Target: THD domain-containing protein from Pocilloporidae

Target sequence: MAFLEVKILLSCVFLIYTNVEAAPSPKVRQDPYRPLGHIEASSLREVSYEKGQEITDWDMENGYSLLEGGMIYTDGHLKVPEDGVYYIYAQLYFHSTGRVRVFKNYEEPLTMANYPDVSEGSKYAGGAFRLEAGDTISLVAATSVKLYMAPYHSYFGAFLLQ

Starting minibinder sequence: GVRMMRFFITLINEDTGRKVEFVVEVNVEDGDSMVEVARKIMLEVARVALDELMEATSVDIEPLD

Computed backbone of the complex, before any changes:
Amino acid sequence: MAFLEVKILLSCVFLIYTNVEAAPSPKVRQDPYRPLGHIEASSLREVSYEKGQEITDWDMENGYSLLEGGMIYTDGHLKVPEDGVYYIYAQLYFHSTGRVRVFKNYEEPLTMANYPDVSEGSKYAGGAFRLEAGDTISLVAATSVKLYMAPYHSYFGAFLLQ
Amino acid sequence: GVRMMRFFITLINEDTGRKVEFVVEVNVEDGDSMVEVARKIMLEVARVALDELMEATSVDIEPLD
């Protein structure tokens, strides 16, 4: 507890200091409480996954990924903060044929990206699904697959519709 | 005045290496001290991710705007 409190205070002092130098600009307001997560890969390389392997090679620190409204990212998963209907999606750039499933709570399949072509290319899958607060979204290889894990090639996300 | 500030939060358990990442928004008022802003941030962190906060050994806070 004491170490955590000290680290928090020091981080906040630095953050406040760095923000004093910038004037905020006017913005068109949007609903600031709407949950949204968009998670992109950033290794810039082909990664092979075996059937049943969870895809966890994502990067929240790159400039393409974002989180809003209490959406939590950890260990390759998004966790939603609120009950509701979410749009859930994935795009994967395949260097092989293969299938990747999107799961709710590691067990319930929601949608699947199926890429049958031997030539490389992207496949997008998505849909609207009802979730409860605390539900998680993760991606699992349904076959052996090779993916290009790079920004704007391979990503997944969710946002609250209603 | 009051301005909305967004902060990227990383909760870290240094023993397991687990990272938990999310964004919080707080209203910062002209008269707020650094401690008052820190308090507002941590209250939002606890509201969003209390269980994860209780497992963390450190917190990184980064402004987004």

All structures and outcomes described here are a model's predictions, and none comes from an experiment.

## Variant 1: L43→Q

What happens when L43, in the binder's first helix, becomes a polar glutamine?

Result: The variant scores below the starting design, which remains the current lead. L43 has no consistent contact with the target, and the model cannot place the mutant reliably, so contacts do not explain the drop.

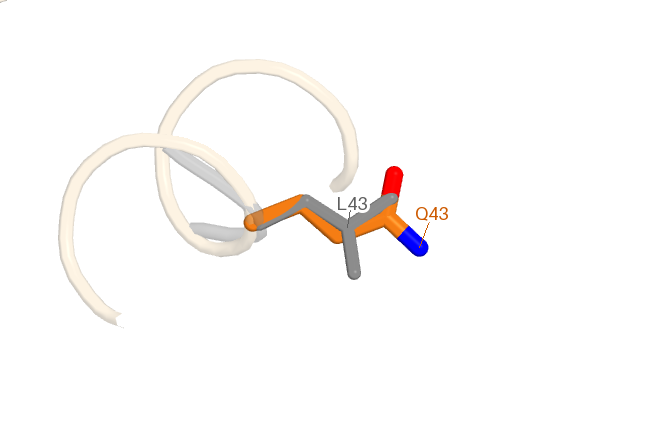
L43→Q on the earlier design's pose, with the old side chain gray and the new one orange; target residues, blue in close-ups, are too distant to appear. In every panel, a dashed line is a polar contact in that particular model; some don't hold up in repeat predictions, and the text doesn't count them.

## Variant 2: L53→V

Does a smaller side chain at L53, in the binder's second helix, make a difference?

Result: Predicted binding is about the same, and the current lead stays. Neither residue holds a contact with the target, although the binder shifts and its R18 loses a hydrogen bond to target T74.

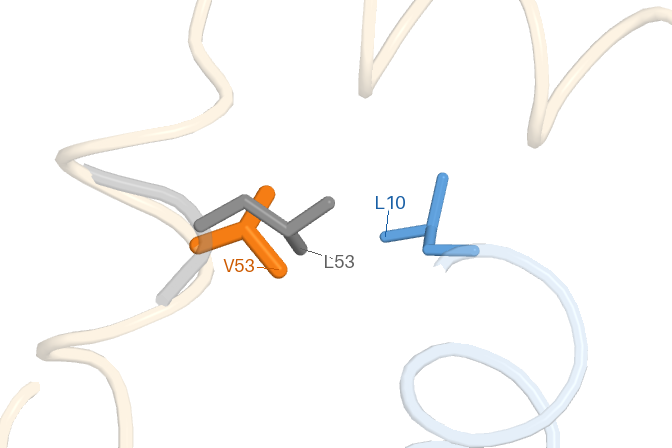
L53→V near target L10, with the old binder laid onto the new pose.

## Variant 3: E25→A

How does the binder fare with alanine replacing E25 in its second strand?

Result: The modelled interaction gets much stronger, and this variant becomes the current lead. E25 only grazes target P32, whereas A25 rests against target Y33 and makes a backbone hydrogen bond to target D31. As the binder repositions, its V23 gains a backbone hydrogen bond with target G70, and its E44 engages target Q30. Removing a long acidic side chain near D31 may let the strand settle against this target loop.

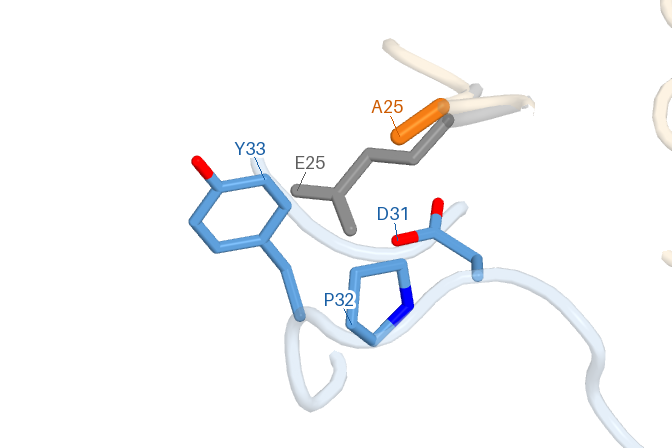
E25→A with target D31, P32 and Y33, the old binder laid onto the new pose.

## Variant 4: L43→Q

With A25 in place, what does glutamine do at binder position 43?

Result: It is predicted to diminish binding and is not kept. A glancing contact with target P26 gives way to one with P24, and binder V48 comes off target P81. Such faint contacts at position 43 offer little explanation.

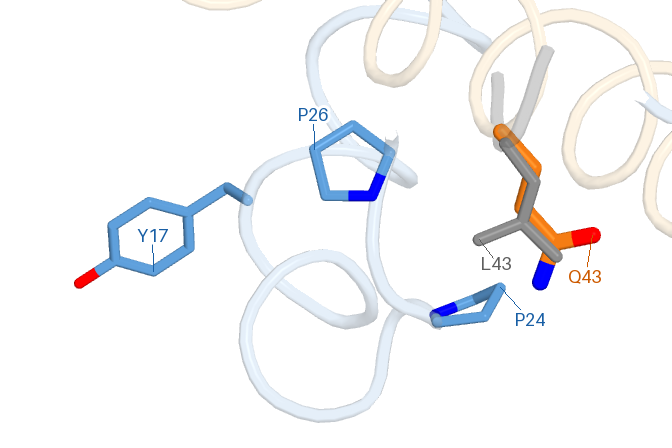
L43→Q with target Y17, P24 and P26.

## Variant 5: F22→L

What follows from exchanging the ring of F22, in the binder's second strand, for leucine?

Result: The variant scores above the current lead and replaces it. Both side chains lie against target I72. Elsewhere, target E68 gains a salt bridge from binder R6 and a contact from binder V23, while binder V48 leaves target G70. The smaller leucine plausibly preserves the hydrophobic contact while letting its neighbours fit better.

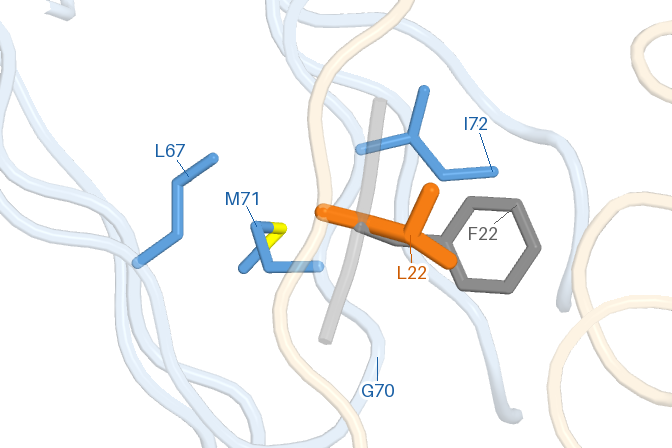
F22→L with target L67, G70, M71 and I72.

## Variant 6: E21→R

What does reversing the charge at E21, in the same strand, do?

Result: By the model, the binder is about as likely to bind as before, so E21 stays. Arginine keeps the contact with target M60 and the backbone pairing with target Y73, and turns a like-charge encounter with target E61 into a salt bridge. However, binder K19 loses its own bridge to E61, so the changes may cancel.

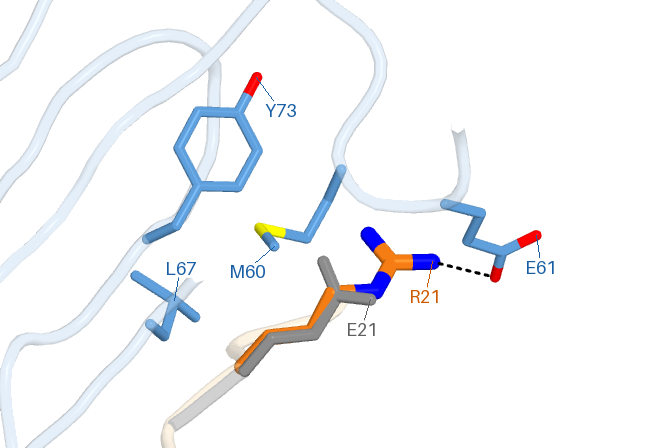
E21→R with target M60, E61, L67 and Y73.

## Variant 7: L43→F

How does an aromatic ring compare with leucine at position 43 of the binder's first helix?

Result: The two score about level, and the current lead is unchanged. The binder moves, but the ring only brushes target Y17, where leucine has no lasting contact at all.

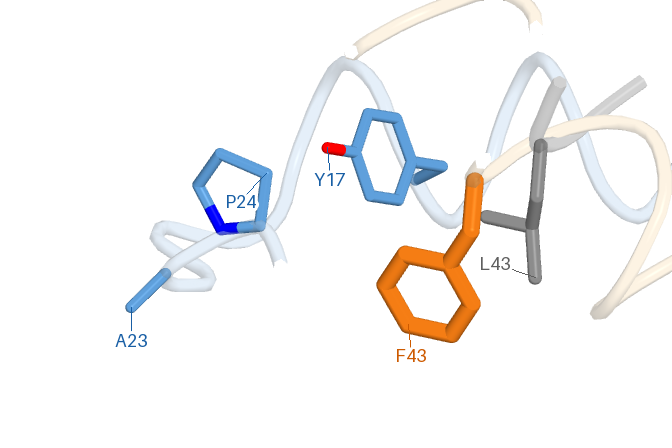
L43→F with target Y17, A23 and P24.

## Variant 8: E21→Y

What if E21, in the binder's second strand, becomes tyrosine?

Result: This mutation is predicted to boost binding and joins A25 and L22 in the current lead. The backbone pairing with target Y73 persists, while the ring lies against target M60, E61 and Y73. A hydrogen bond to E61 replaces the pairing of two negative charges. Broader packing with less local repulsion probably explains the gain. Elsewhere, binder M42 meets target I16, though binder E44 nears the similarly charged target D31.

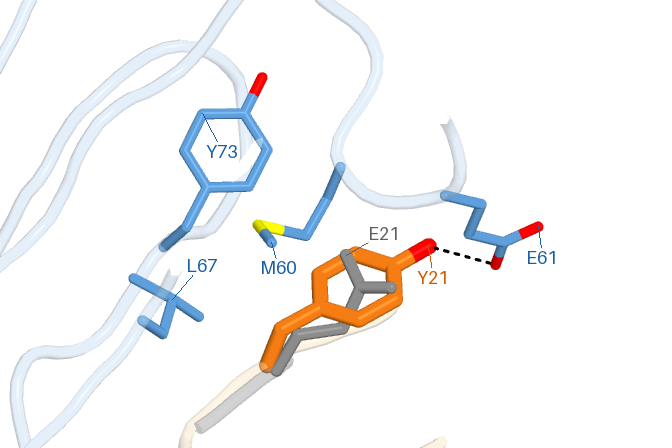
E21→Y with target M60, E61, L67 and Y73.

## Variant 9: V23→Y

What does tyrosine do two residues along the strand, at binder V23?

Result: The design becomes far less likely to bind, by the model, and V23 is retained. Valine touches target L67 and E68 and pairs its backbone with target G70; tyrosine keeps only L67. The binder shifts, losing the salt bridge from its R6 to target E68 and the contact from its M42 to target I16. The ring appears too bulky for this site.

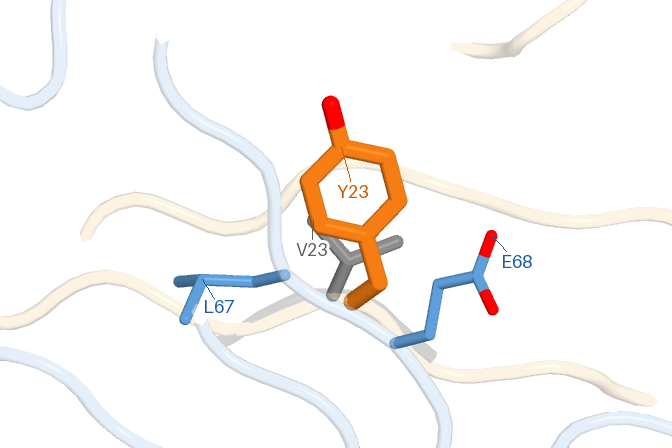
V23→Y with target L67 and E68.

## Variant 10: L22→Y

And how does tyrosine fare at the intervening binder position, L22?

Result: It scores far below the current lead and is set aside. The contact with target I72 survives, but the binder moves: its V23 loses target E68 and G70, and its A25 loses the hydrogen bond to target D31, although its M4 reaches target Y33. Together with the phenylalanine comparison, this suggests that a ring here hinders the strand's seating.

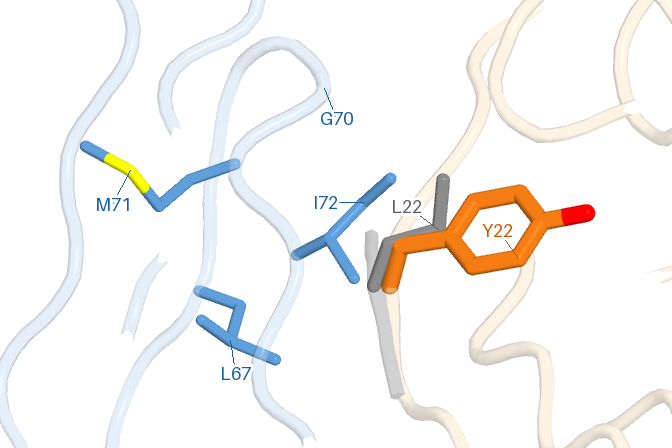
L22→Y with target L67, G70, M71 and I72.

## Variant 11: Y21→D

What is the effect of a short, acidic aspartate at binder position 21?

Result: The modelled interaction gets weaker, so Y21 stays. Aspartate retains only the backbone pairing with target Y73, giving up the ring's packing and the hydrogen bond to target E61. The binder also shifts, taking its M42 off target I16. The position seems to need side-chain coverage as well as backbone pairing.

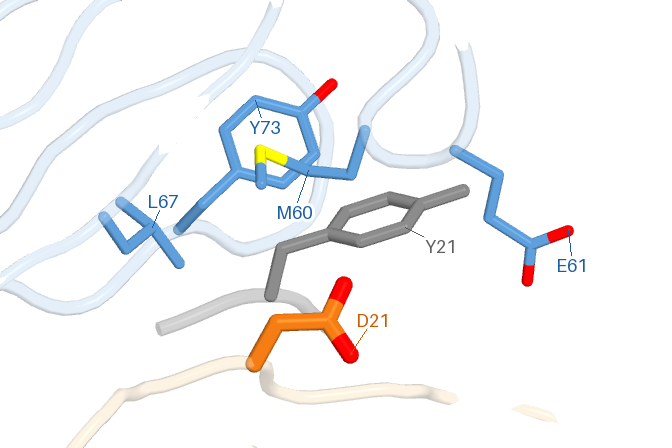
Y21→D with target M60, E61, L67 and Y73.

## Variant 12: L53→I

Does the branching of residue 53, in the binder's second helix, matter?

Result: Predicted binding hardly changes, and leucine is kept. Leucine rests on target I16 and isoleucine on target V13, apparently an even hydrophobic trade, despite binder A49 losing touch with target I72.

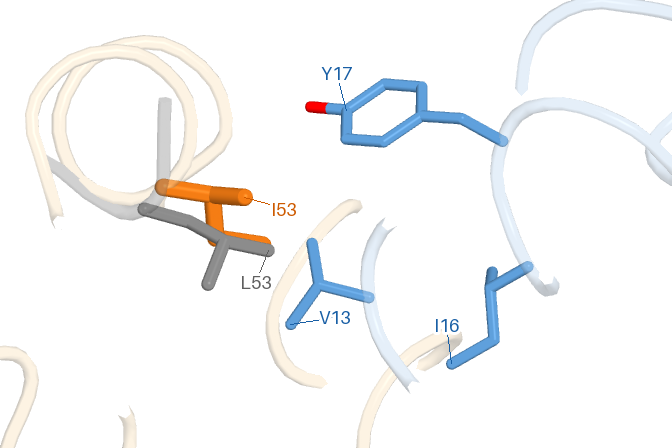
L53→I with target V13, I16 and Y17.

## Variant 13: M4→R

What comes of placing a positive charge at M4, in the binder's first strand?

Result: The variant roughly ties with the current lead and is not adopted. Methionine's contact with target P32 gives way to a salt bridge with target D31. In the shifted pose, binder A25 loses its hold on D31 and binder M42 leaves target I16, which may offset the new bridge.

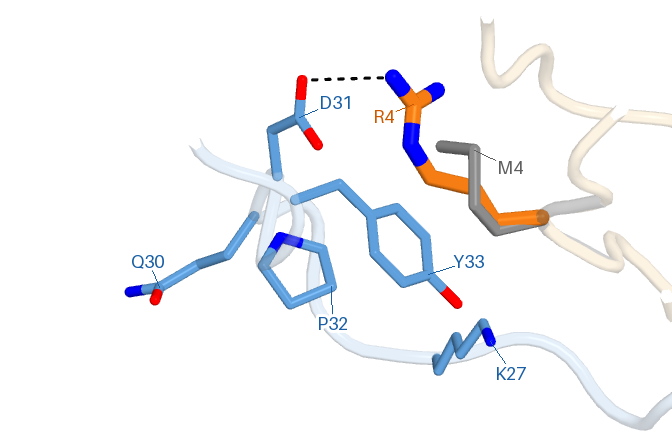
M4→R with target K27, Q30, D31, P32 and Y33, the old binder laid onto the new pose.

## Variant 14: L53→V

How does valine at binder position 53 fare now that the second strand has changed?

Result: The modelled interaction holds steady, and L53 remains. Leucine sits against target I16, while valine only skims target V13, suggesting that this contact contributes little.

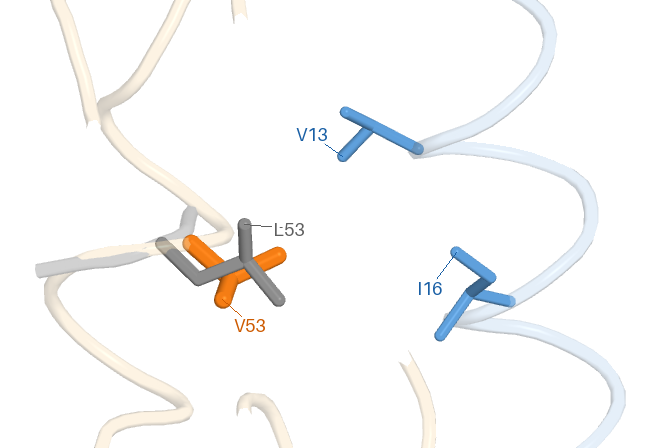
L53→V with target V13 and I16.

## Variant 15: R18→K

What changes when lysine replaces R18 in the binder's second strand?

Result: The variant scores on a par with the current lead, which stands. Lysine still touches target D75 but lacks arginine's salt bridge to it and hydrogen bond to target T74. Binder E44 also moves away from the like charge of target D31, so the lost bonds may be either minor or compensated.

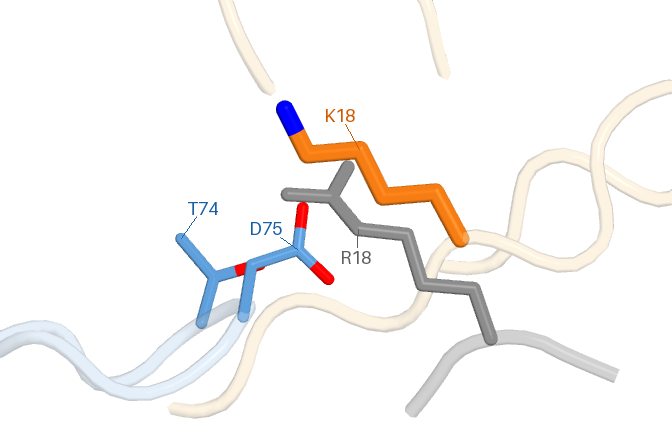
R18→K with target T74 and D75.

## Variant 16: V48→M

How does the design respond to a longer side chain at V48, in the binder's first helix?

Result: Methionine is predicted to diminish binding sharply, so valine stays. The position's contact moves from target P81 to target G70. Binder L22 and V23 lose their contacts with target I72 and E68 respectively, and binder A25 loses its hydrogen bond to target D31. The extra length may wedge the second strand away from the target.

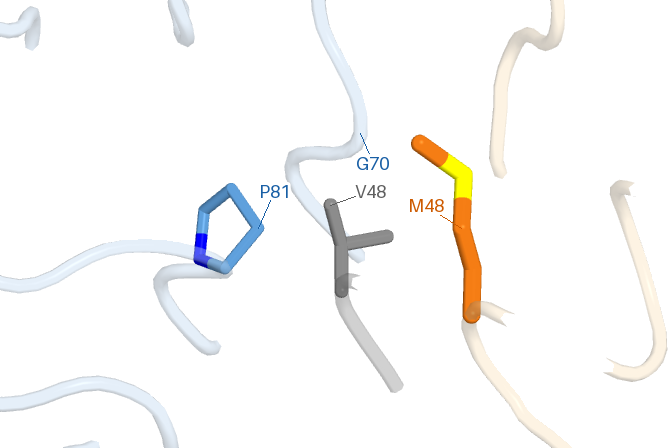
V48→M with target G70 and P81.

## Variant 17: L43→Y

What does tyrosine, with both a ring and a hydroxyl, do at binder position 43?

Result: Binding is about equally likely by the model, and the mutation is not carried forward. Leucine grazes target N19, whereas tyrosine hydrogen bonds to target S25. Binder E44 and D60 also move clear of like charges on the target. The contacts do not explain why no benefit follows.

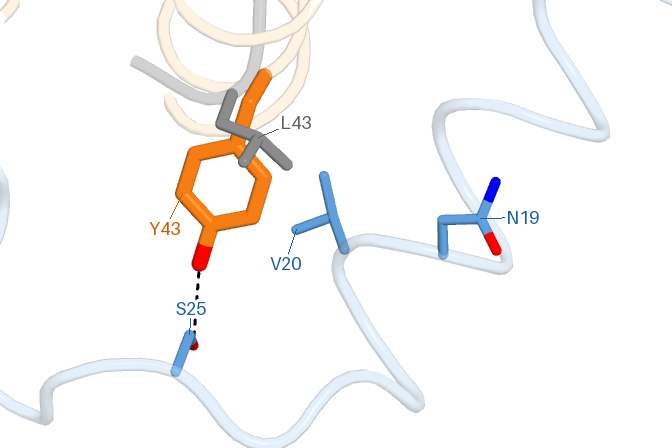
L43→Y with target N19, V20 and S25.

## Variant 18: I61→V

Does trimming I61, in the binder's third strand, have an effect?

Result: Predicted binding stays much the same, as does the choice of lead. A faint contact with target I8 disappears, and the binder shifts so that its M42 leaves target I16. Both contacts appear dispensable.

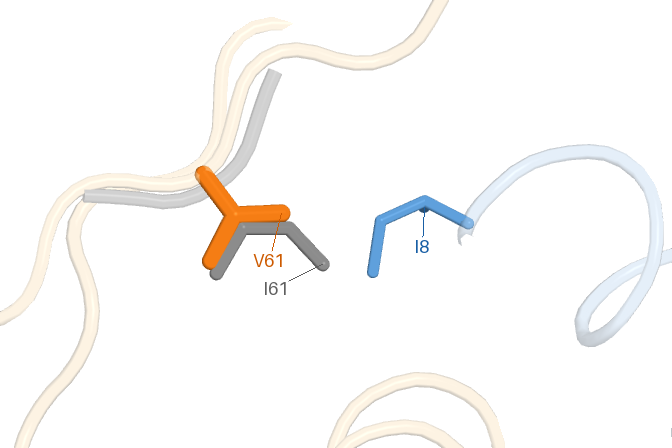
I61→V with target I8.

## What the predictions favor

The best design overall is variant 8, which combines E21→Y, F22→L and E25→A. It scores far above the starting design, and the model is confident in its interface.

Final sequence: GVRMMRFFITLINEDTGRKVYLVVAVNVEDGDSMVEVARKIMLEVARVALDELMEATSVDIEPLD

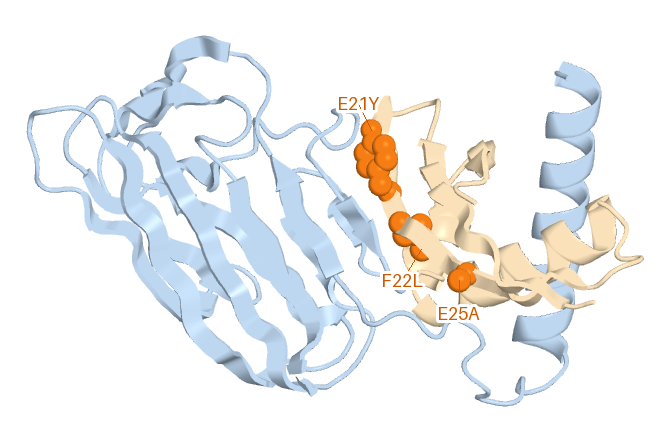
The final complex, with the target pale blue, the binder pale orange and side chains that differ from the start as orange spheres.

In the predictions, the binder's second strand carries the interface, making backbone hydrogen bonds to target T74, Y73, G70 and D31. Binder R6 and E52 add salt bridges to target E68 and K79, though neither was varied. Binder positions 4, 18, 53 and 61 tolerate the mutations tried, and position 43 accepts leucine or either ring tested but fares worse with glutamine.

Along the binder's second strand, the model favors tyrosine at 21 to cover target M60, E61 and Y73, leucine at 22 against target I72, compact valine at 23 against target L67 and E68, and a small, uncharged alanine at 25 beside target D31 and Y33. In the first helix, it prefers a short valine at 48 against target P81. It disfavors acidic residues at binder positions 21 and 25, aromatic rings at 22 and 23, and the longer methionine at 48. The largest predicted losses all pair added bulk with a broken backbone hydrogen bond, so the favored side chains are those that leave the strand seated against the target.